Editing a nanobody against a Chitinophaga bacilliredoxin

A phenylalanine on a strand of the target offers a binder two things at once: an aromatic ring to lie against and a backbone to pair with through hydrogen bonds. The target is a putative bacilliredoxin of the YphP/YqiW family from Chitinophaga, and the binder is a nanobody. All structures and binding outcomes here are a computer model's predictions, not measurements.

Target sequence: MPYSPLLIKPFRDELMDVGVKELLTPEEVDKIMAQDGTTLVVINSVCGCAAGMARPAIRMVMENAGVKKPDRVVSVFAGQDLEATARFRNYIADIPPSSPSIAMFKDRELIYFLPKHRIEGRDAHALAEELTGVFEEFLAV

Starting nanobody: QLQLVESGGGLVQAGGSMRLSCAASRNVRYLIVGWHRQAPGKQRELVAKIQGRRTDYADSVKGRFTISRDNTKNTVYLQMNSLKVEDTAVYYCAARIRGMETPYWGQGTQVTVSS

Co-folded model of the target and the binder:
Amino acid sequence: MPYSPLLIKPFRDELMDVGVKELLTPEEVDKIMAQDGTTLVVINSVCGCAAGMARPAIRMVMENAGVKKPDRVVSVFAGQDLEATARFRNYIADIPPSSPSIAMFKDRELIYFLPKHRIEGRDAHALAEELTGVFEEFLAV
Amino acid sequence: QLQLVESGGGLVQAGGSMRLSCAASRNVRYLIVGWHRQAPGKQRELVAKIQGRRTDYADSVKGRFTISRDNTKNTVYLQMNSLKVEDTAVYYCAARIRGMETPYWGQGTQVTVSS
């Protein structure tokens, strides 16, 4: 059963406030996933490592004007927006589910995936640096 | 699902050369691709790795083996020169998406170096 909307609103706002677009329905997921160019998908979660590492890292990279950014930065909320999350995971069906996680696509191909166990226990600054490096590698082309 | 198919193995005399191929079902440009080998009675070991423009080699093959990539054929190669009997092994192609630790593996191809 999803958490109360009031309890999770701050977790949604943390990403939306830095320009991440929430995908709330399977239809919204399909629309985004059909597009060429670059898309970063943040699998949001109520988990402590989402709060302490993933969302702060996304904020750092989104707020840094010197960092080149993907064409689209979107999210699905695992454990809350169940149908949208399940639809997104069908696009990466060969990857075991974990949340939080971060995926990046170029021209509709998965080019980067960071599962929960590679997020938890990390300094959010270190994670932001990794994301910046990924953006520099894949957005220049 | 990422699929990898190795080819090019076989029998070769010591001092000879051989090229292994690893065809991938996705753009190899975006993957981290490695060649590993497993000799009889030994652990599987990384031989060579390519990620973007970077290449890395095991000390035992430096100067003799070259890993390369052809993006138009979605294929990664291992050029093996100056082969030694010690290079006899099953060679496996492994590829992974950046960020992930678990690679996808090919079926392997036998390389046998005779004296």
């Amino acid at each position: 059963m999803p958490y109360s909307p009031l309890l999770i609103k701050p977790f949604r706002d943390e990403l939306m406030d830095v320009g991440v677009k929430e995908l709330l329905t399977p239809e919204e997921v399909d629309k985004i996933m059909a597009q060429d160019g670059t898309t970063l998908v943040v699998i949001n979660s109520v988990c402590g490592c989402a709060a302490g590492m993933a969302r702060p890292a996304i904020r750092m990279v989104m707020e840094n004007a010197g960092v080149k950014k993907p064409d689209r930065v979107v999210s699905v909320f695992a454990g809350q927006d169940l149908e949208a999350t399940a639809r997104f995971r069908n696009y990466i069906a060969d990857i075991p589910p974990s949340s939080p996680s971060i995926a990046m696509f170029k021209d509709r191909e998965l080019i980067y995936f960071l599962p929960k166990h590679r997020i938890e226990g990390r300094d959010a600054h270190a994670l932001a640096e990794e994301l910046t490096g990924v953006f520099e590698e894949f957005l220049a082309v | 699902q990422l699929q990898l198919v190795e080819s090019g193995g076989g029998l070769v005399q010591a001092g000879g050369s051989m090229r292994l191929s690893c065809a991938a079902s996705r753009n190899v440009r975006y993957l981290i691709v490695g060649w590993h080998r497993q000799a009889p009675g030994k652990q599987r070991e990384l031989v060579a790795k390519i990620q973007g423009r970077r290449t890395d080699y095991a000390d035992s093959v430096k100067g003799r083996f070259t890993i390369s990539r052809d993006n138009t054929k979605n294929t990664v190669y291992l050029q093996m020169n100056s082969l030694k009997v010690e290079d006899t092994a099953v060679y496996y192609c492994a590829a992974r998406i950046r960020g992930m630790e678990t690679p996808y593996w090919g079926q392997g191809t036998q390389v046998t170096v005779s004296s």

Residues are numbered sequentially along each chain, not by an antibody scheme. The nanobody meets the target through its CDR1 and CDR3 loops, with CDR3 paired to that phenylalanine, F113. Each variant is compared with the parent sequence, the best design up to that point.

What does N27R do in CDR1, where the asparagine hydrogen bonds to target E109? Computed binding is about the same, so the parent sequence stays. The arginine forms salt bridges with target D107 and E109, lies against E109 and makes a backbone hydrogen bond to it. The cost of drawing these charges out of water may cancel their attraction.

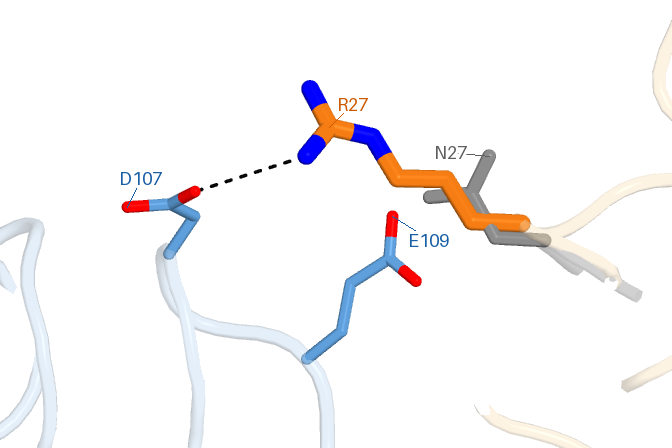
N27R is shown with the old side chain in gray, the new one in orange, and target D107 and E109 in blue. In every panel, a dashed line is a polar contact in that particular model; the description keeps to bonds found in a majority of the models.

What if CDR3 takes R98V, G99M and E101Y together? R98 touches target Y112 and V134, pairs with the F113 backbone and forms a salt bridge with E137. G99 makes a backbone hydrogen bond to target R118, while E101 forms a salt bridge with that arginine and hydrogen bonds to target H117. The predicted effect is strongly negative, and the edits are dropped. The model finds no reliable placement for this variant, so the loss cannot be traced to any one edit.

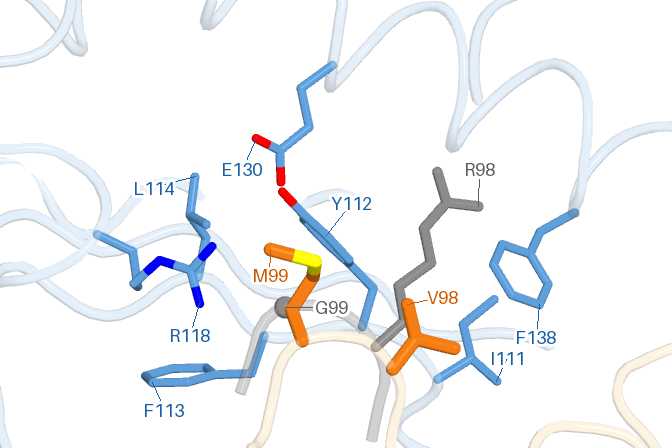
R98V and G99M are shown near target Y112, F113, R118 and F138.

How does M100Y fare in CDR3, where the methionine rests on target I95 and F113 and pairs with the F113 backbone? Computed binding goes up, and Y100 enters the parent sequence. The tyrosine keeps those contacts and also reaches target P115, while binder N27, R98 and Y104 gain contacts of their own. A broad ring probably covers this nonpolar patch better than a slender chain.

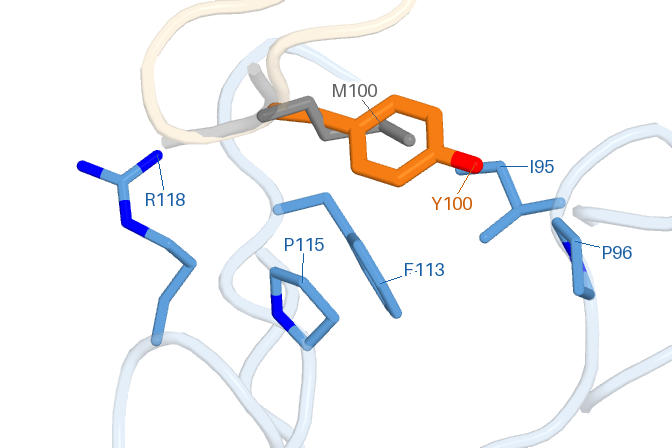
M100Y is shown beside target I95, F113 and P115.

What follows from I97S, at a CDR3 isoleucine lying along target L110, I111 and Y112? This variant is predicted to bind much more weakly and is set aside. The serine only grazes target I111, Y112 and F113, and binder N27 and R98 lose the contacts they had just gained. It is probably too small and polar to cover this hydrophobic stretch.

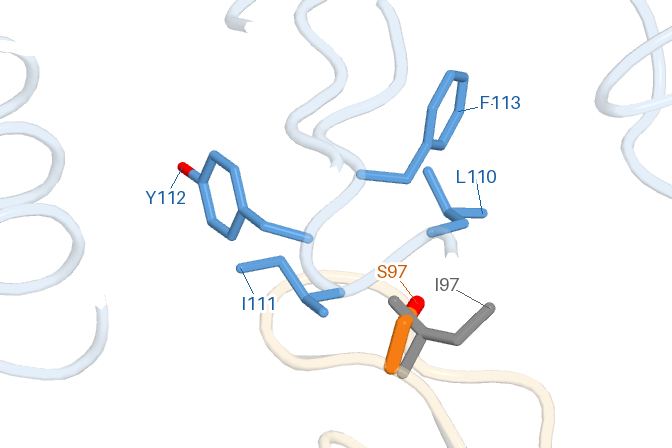
I97S is shown with target L110, I111, Y112 and F113.

What about R98P, G99T and Y100W in combination? R98 touches target Y112, V134 and F138 and forms the E137 salt bridge, G99 bonds to target R118, and Y100 covers target I95, F113 and P115. Computed binding goes down sharply, and none of the edits is kept. P98 retains only its backbone bond to target F113, and T99 now bonds to that backbone too. W100 adds target P96 but loses its own backbone pairing. The loop may have shifted along the strand, though the edits' separate effects are unknown.

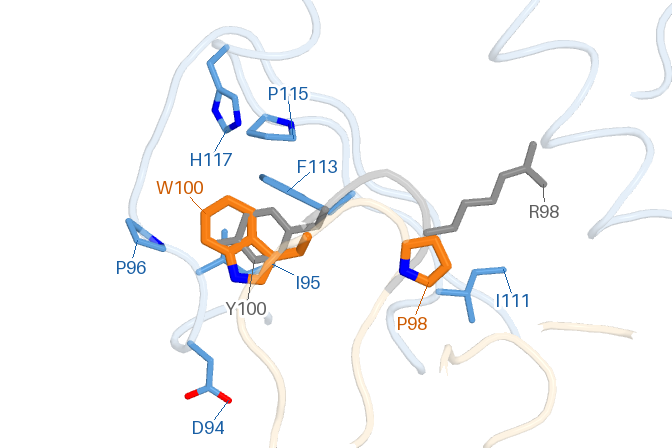
Y100W and R98P are shown with target I95, P96, F113 and P115.

How do N27R, R98Y and E101D work together? In the parent sequence, N27 has a backbone hydrogen bond to target E109, R98 spans target Y112, V134, E137 and F138, and E101 forms a salt bridge with target R118. The predicted effect is positive, and all three are carried forward. R27 forms salt bridges with target D107 and E109 and bonds to the K106 backbone. Y98 gives up the salt bridge but still touches target F138 and pairs with F113. D101 rests against target H117 and hydrogen bonds to it. N27R alone was neutral earlier, so the gain probably involves the CDR3 edits.

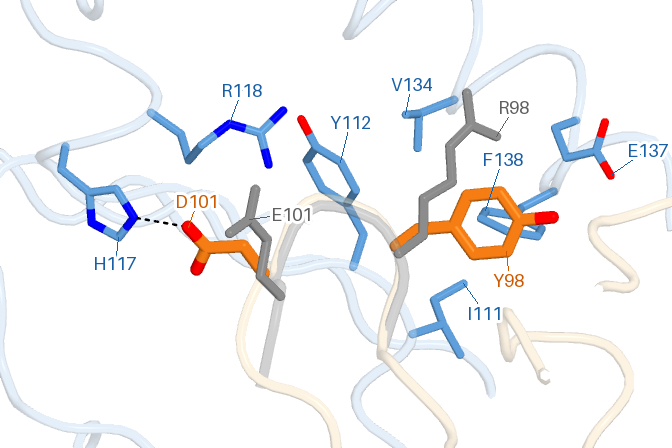
R98Y and E101D are shown with target H117, R118, E137 and F138.

Does V33T matter, at a CDR1 position with no steady target contact? Computed binding goes down, so valine stays. The threonine makes no steady contact either, but binder R26 no longer rests on target E109, nor binder D101 on target H117. Direct contacts do not explain this result, although a polar group here might unsettle the loops.

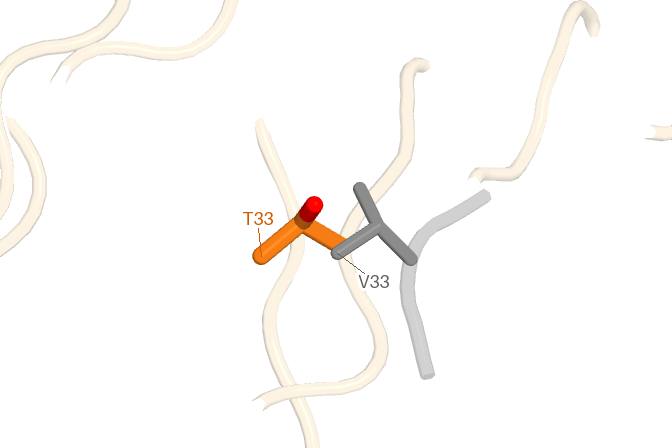
V33T is shown, with no target residue near enough to draw.

What comes of R27H, I97L and D101Y? R27 engages target K106, D107 and E109, I97 lies on target L110, I111 and Y112, and D101 bonds to target H117. The variant is predicted to bind more weakly, leaving the parent sequence unchanged. H27 hydrogen bonds to target E109 but lacks the salt bridges, L97 misses target Y112, and Y101 turns to target R118. Any of these changes could contribute.

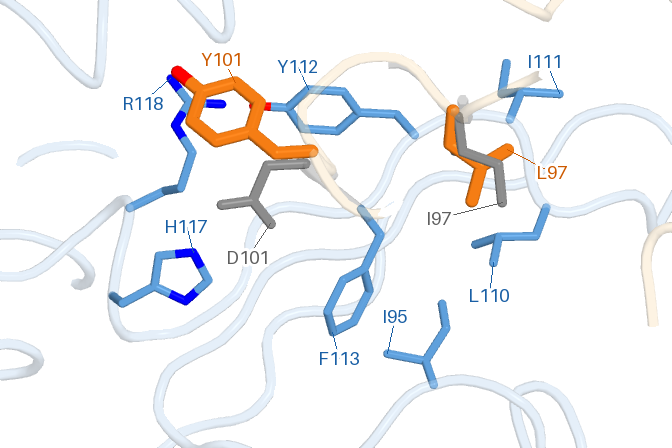
I97L and D101Y are shown with target L110, I111, Y112, H117 and R118.

What happens when Y98R restores the original arginine, replacing a ring that touches target F138? The predicted effect is negative, and tyrosine remains. The arginine keeps the backbone pairing with target F113 and regains Y112, V134 and the E137 salt bridge, but binder R26, R27 and D101 each lose a contact. This single edit shows that the model prefers tyrosine in this setting, perhaps because it lets both loops sit better.

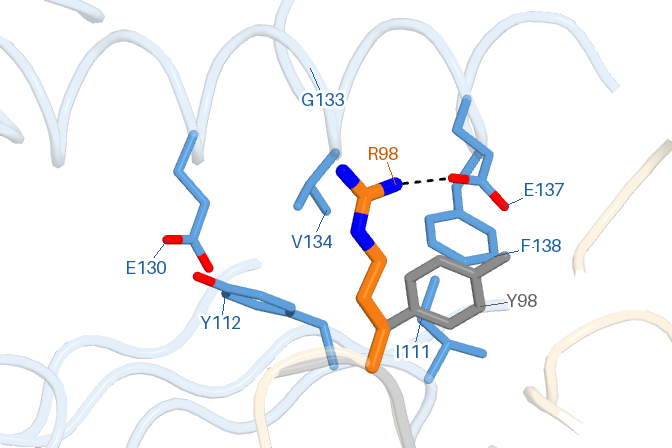
Y98R is shown among target Y112, V134, E137 and F138.

How does Y30L fare in CDR1, where the tyrosine nestles against target K106, I111 and F138? Computed binding goes down steeply, and the edit is discarded. The leucine still meets target I111 and F138 but not K106, and binder D101 stops resting on target H117. Hydrophobic character alone seems insufficient without the ring's reach.

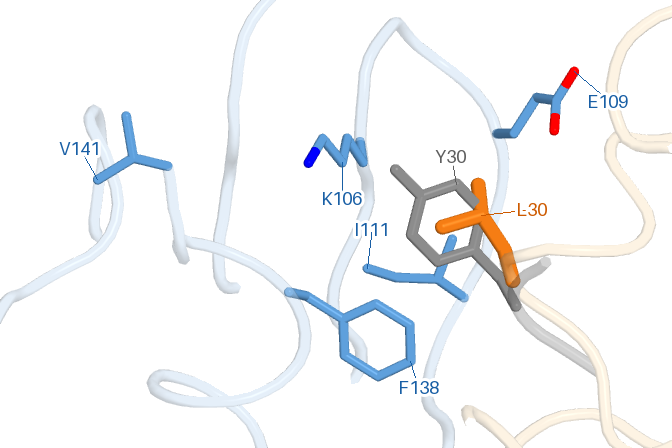
Y30L is shown with target K106, I111 and F138.

What is the effect of R26E, I97S and Y100W together? R26 in CDR1 forms a salt bridge with target D94 and touches E109, I97 covers target L110 through Y112, and Y100 covers target I95, F113 and P115. Predicted binding is far weaker, and the parent sequence stands. No dependable bound arrangement emerges. I97S was already costly alone, and a glutamate near two target acids may add repulsion, but this variant cannot separate the causes.

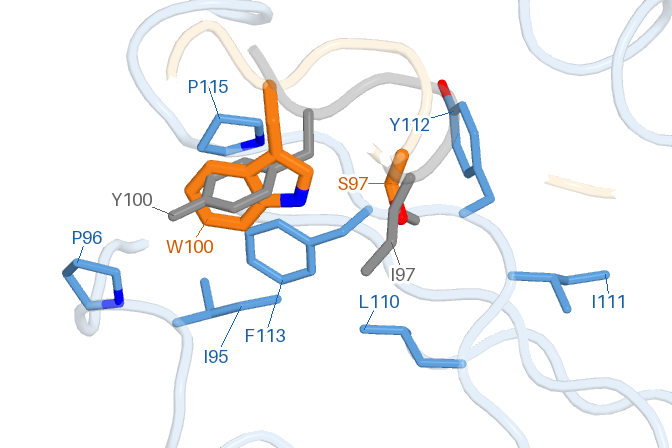
Y100W and I97S are laid onto the parent's pose, near target I95, L110, Y112 and F113.

What does Y30V do to the tyrosine's contacts with target K106, I111 and F138? The predicted effect is strongly negative, so Y30 stays. Like leucine, valine keeps target I111 and F138 and loses K106, and binder R26, R27 and D101 each shed a contact. Both results suggest that the long aromatic side chain helps seat CDR1.

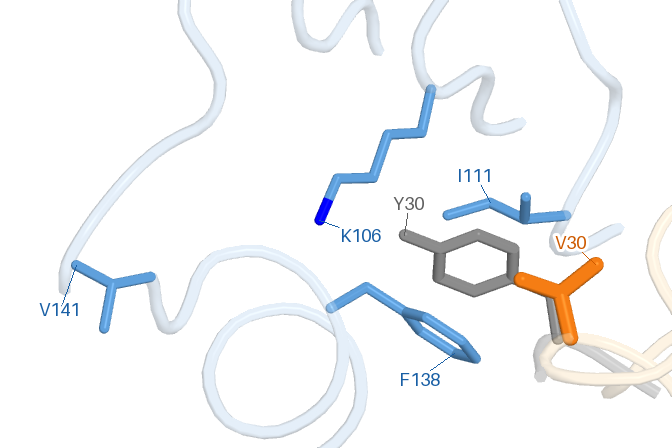
Y30V is shown with target K106, I111, F138 and V141.

What about G99W, at the CDR3 glycine whose backbone bonds to target R118? The variant is predicted to bind far more weakly and is not kept. The model cannot place it with confidence. Since both neighbors in the loop pair with the target F113 backbone, this position may need glycine's small size or its unusual range of backbone angles.

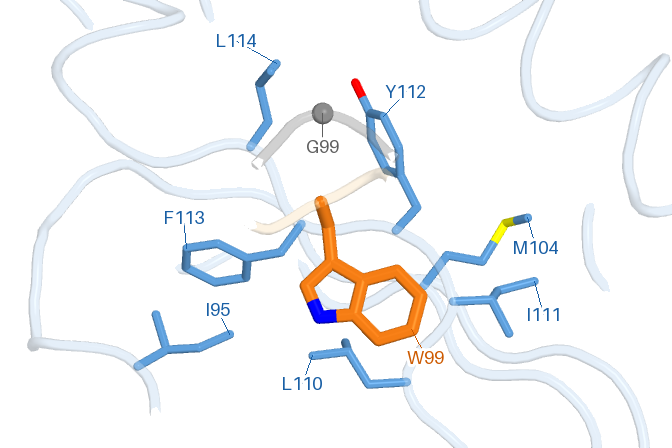
G99W is laid onto the parent's pose, near target I95, Y112, F113 and L114.

How does I97D play out, where the isoleucine covers target L110, I111 and Y112? Computed binding goes down a long way, and the edit is dropped. There is no trustworthy complex to inspect, but burying a short, charged side chain against nonpolar groups is likely to be costly.

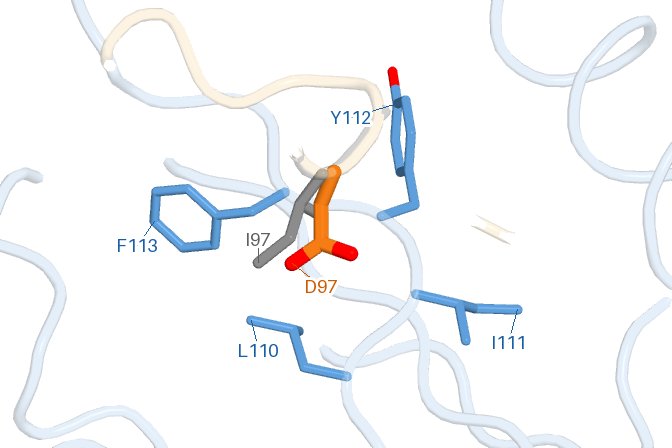
I97D is laid onto the parent's pose, beside target L110, I111, Y112 and F113.

What does I97Y do at that same contact with target L110, I111 and Y112? This variant is predicted to bind more tightly and becomes the parent sequence. Y97 lies on target L110 and I111, while its neighbor Y98 picks up target Y112. Together the two rings may cover the strand more fully, which would fit the poorer predictions for serine and aspartate.

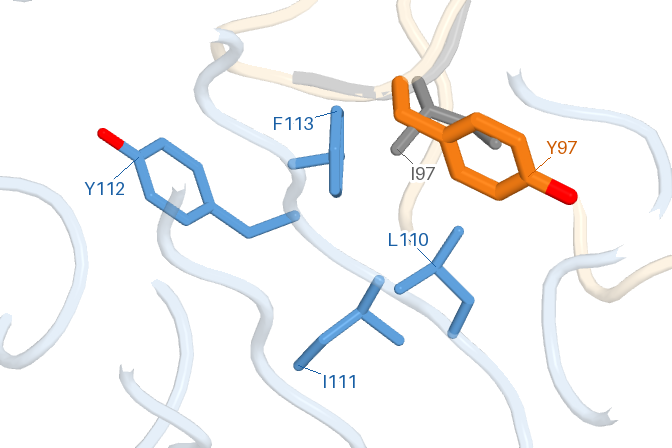
I97Y is shown with target L110, I111, Y112 and F113.

What happens when Y100M returns methionine to the place where tyrosine touches target I95, F113 and P115? The predicted effect is large and negative, so Y100 is retained. The methionine keeps the backbone pairing but misses target P115. Binder R26 gains a salt bridge to target D94, but R27 loses its bonds to target K106 and D107, and Y97 leaves target I111. The ring therefore seems to help position the wider interface.

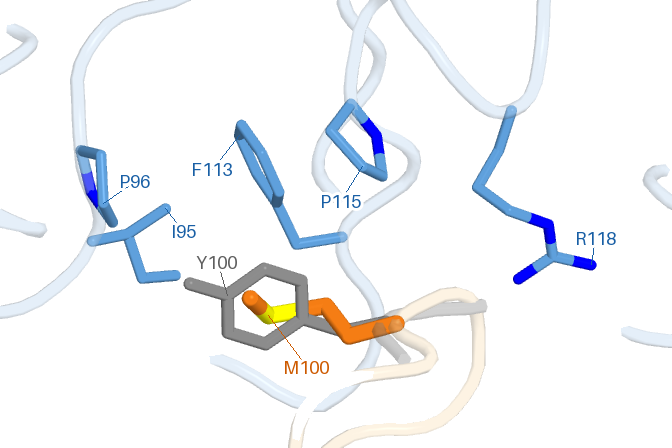
Y100M is shown beside target I95, F113 and P115.

The best design overall carries N27R, I97Y, R98Y, M100Y and E101D. It is predicted to bind far more tightly than the starting nanobody, and its interface is modelled with confidence.

Final nanobody: QLQLVESGGGLVQAGGSMRLSCAASRRVRYLIVGWHRQAPGKQRELVAKIQGRRTDYADSVKGRFTISRDNTKNTVYLQMNSLKVEDTAVYYCAARYYGYDTPYWGQGTQVTVSS

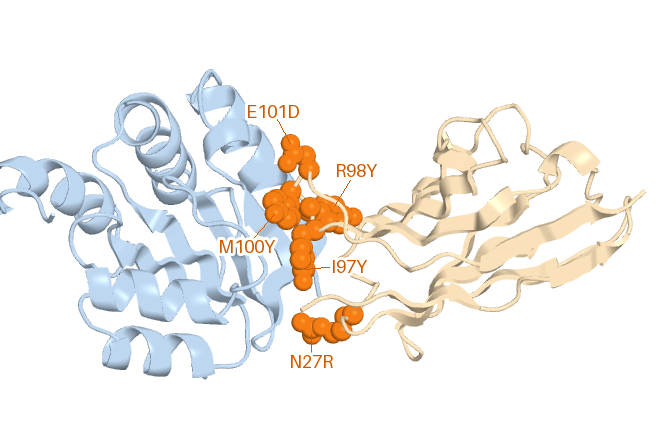
The whole final complex is shown with the target in pale blue, the binder in pale orange, and side chains that differ from the start as orange spheres.

What does this target want from a binder? The predictions favor a CDR3 that pairs with the target F113 backbone through positions 98 and 100, with glycine between them. They favor tyrosine at four binder positions: 97 against target L110 and I111, 98 against Y112 and F138, 100 against I95, F113 and P115, and 30 against K106, I111 and F138. Around this core, binder R27 meets target D107 and E109, and binder D101 meets target H117, though neither is shown to help on its own.

The predictions disfavor small polar or acidic residues at binder position 97, bulk at 99, shorter aliphatic side chains at 30, threonine for V33, and a return to arginine at 98 or methionine at 100. On the whole, they reward aromatic coverage of the target's nonpolar surface more than added salt bridges.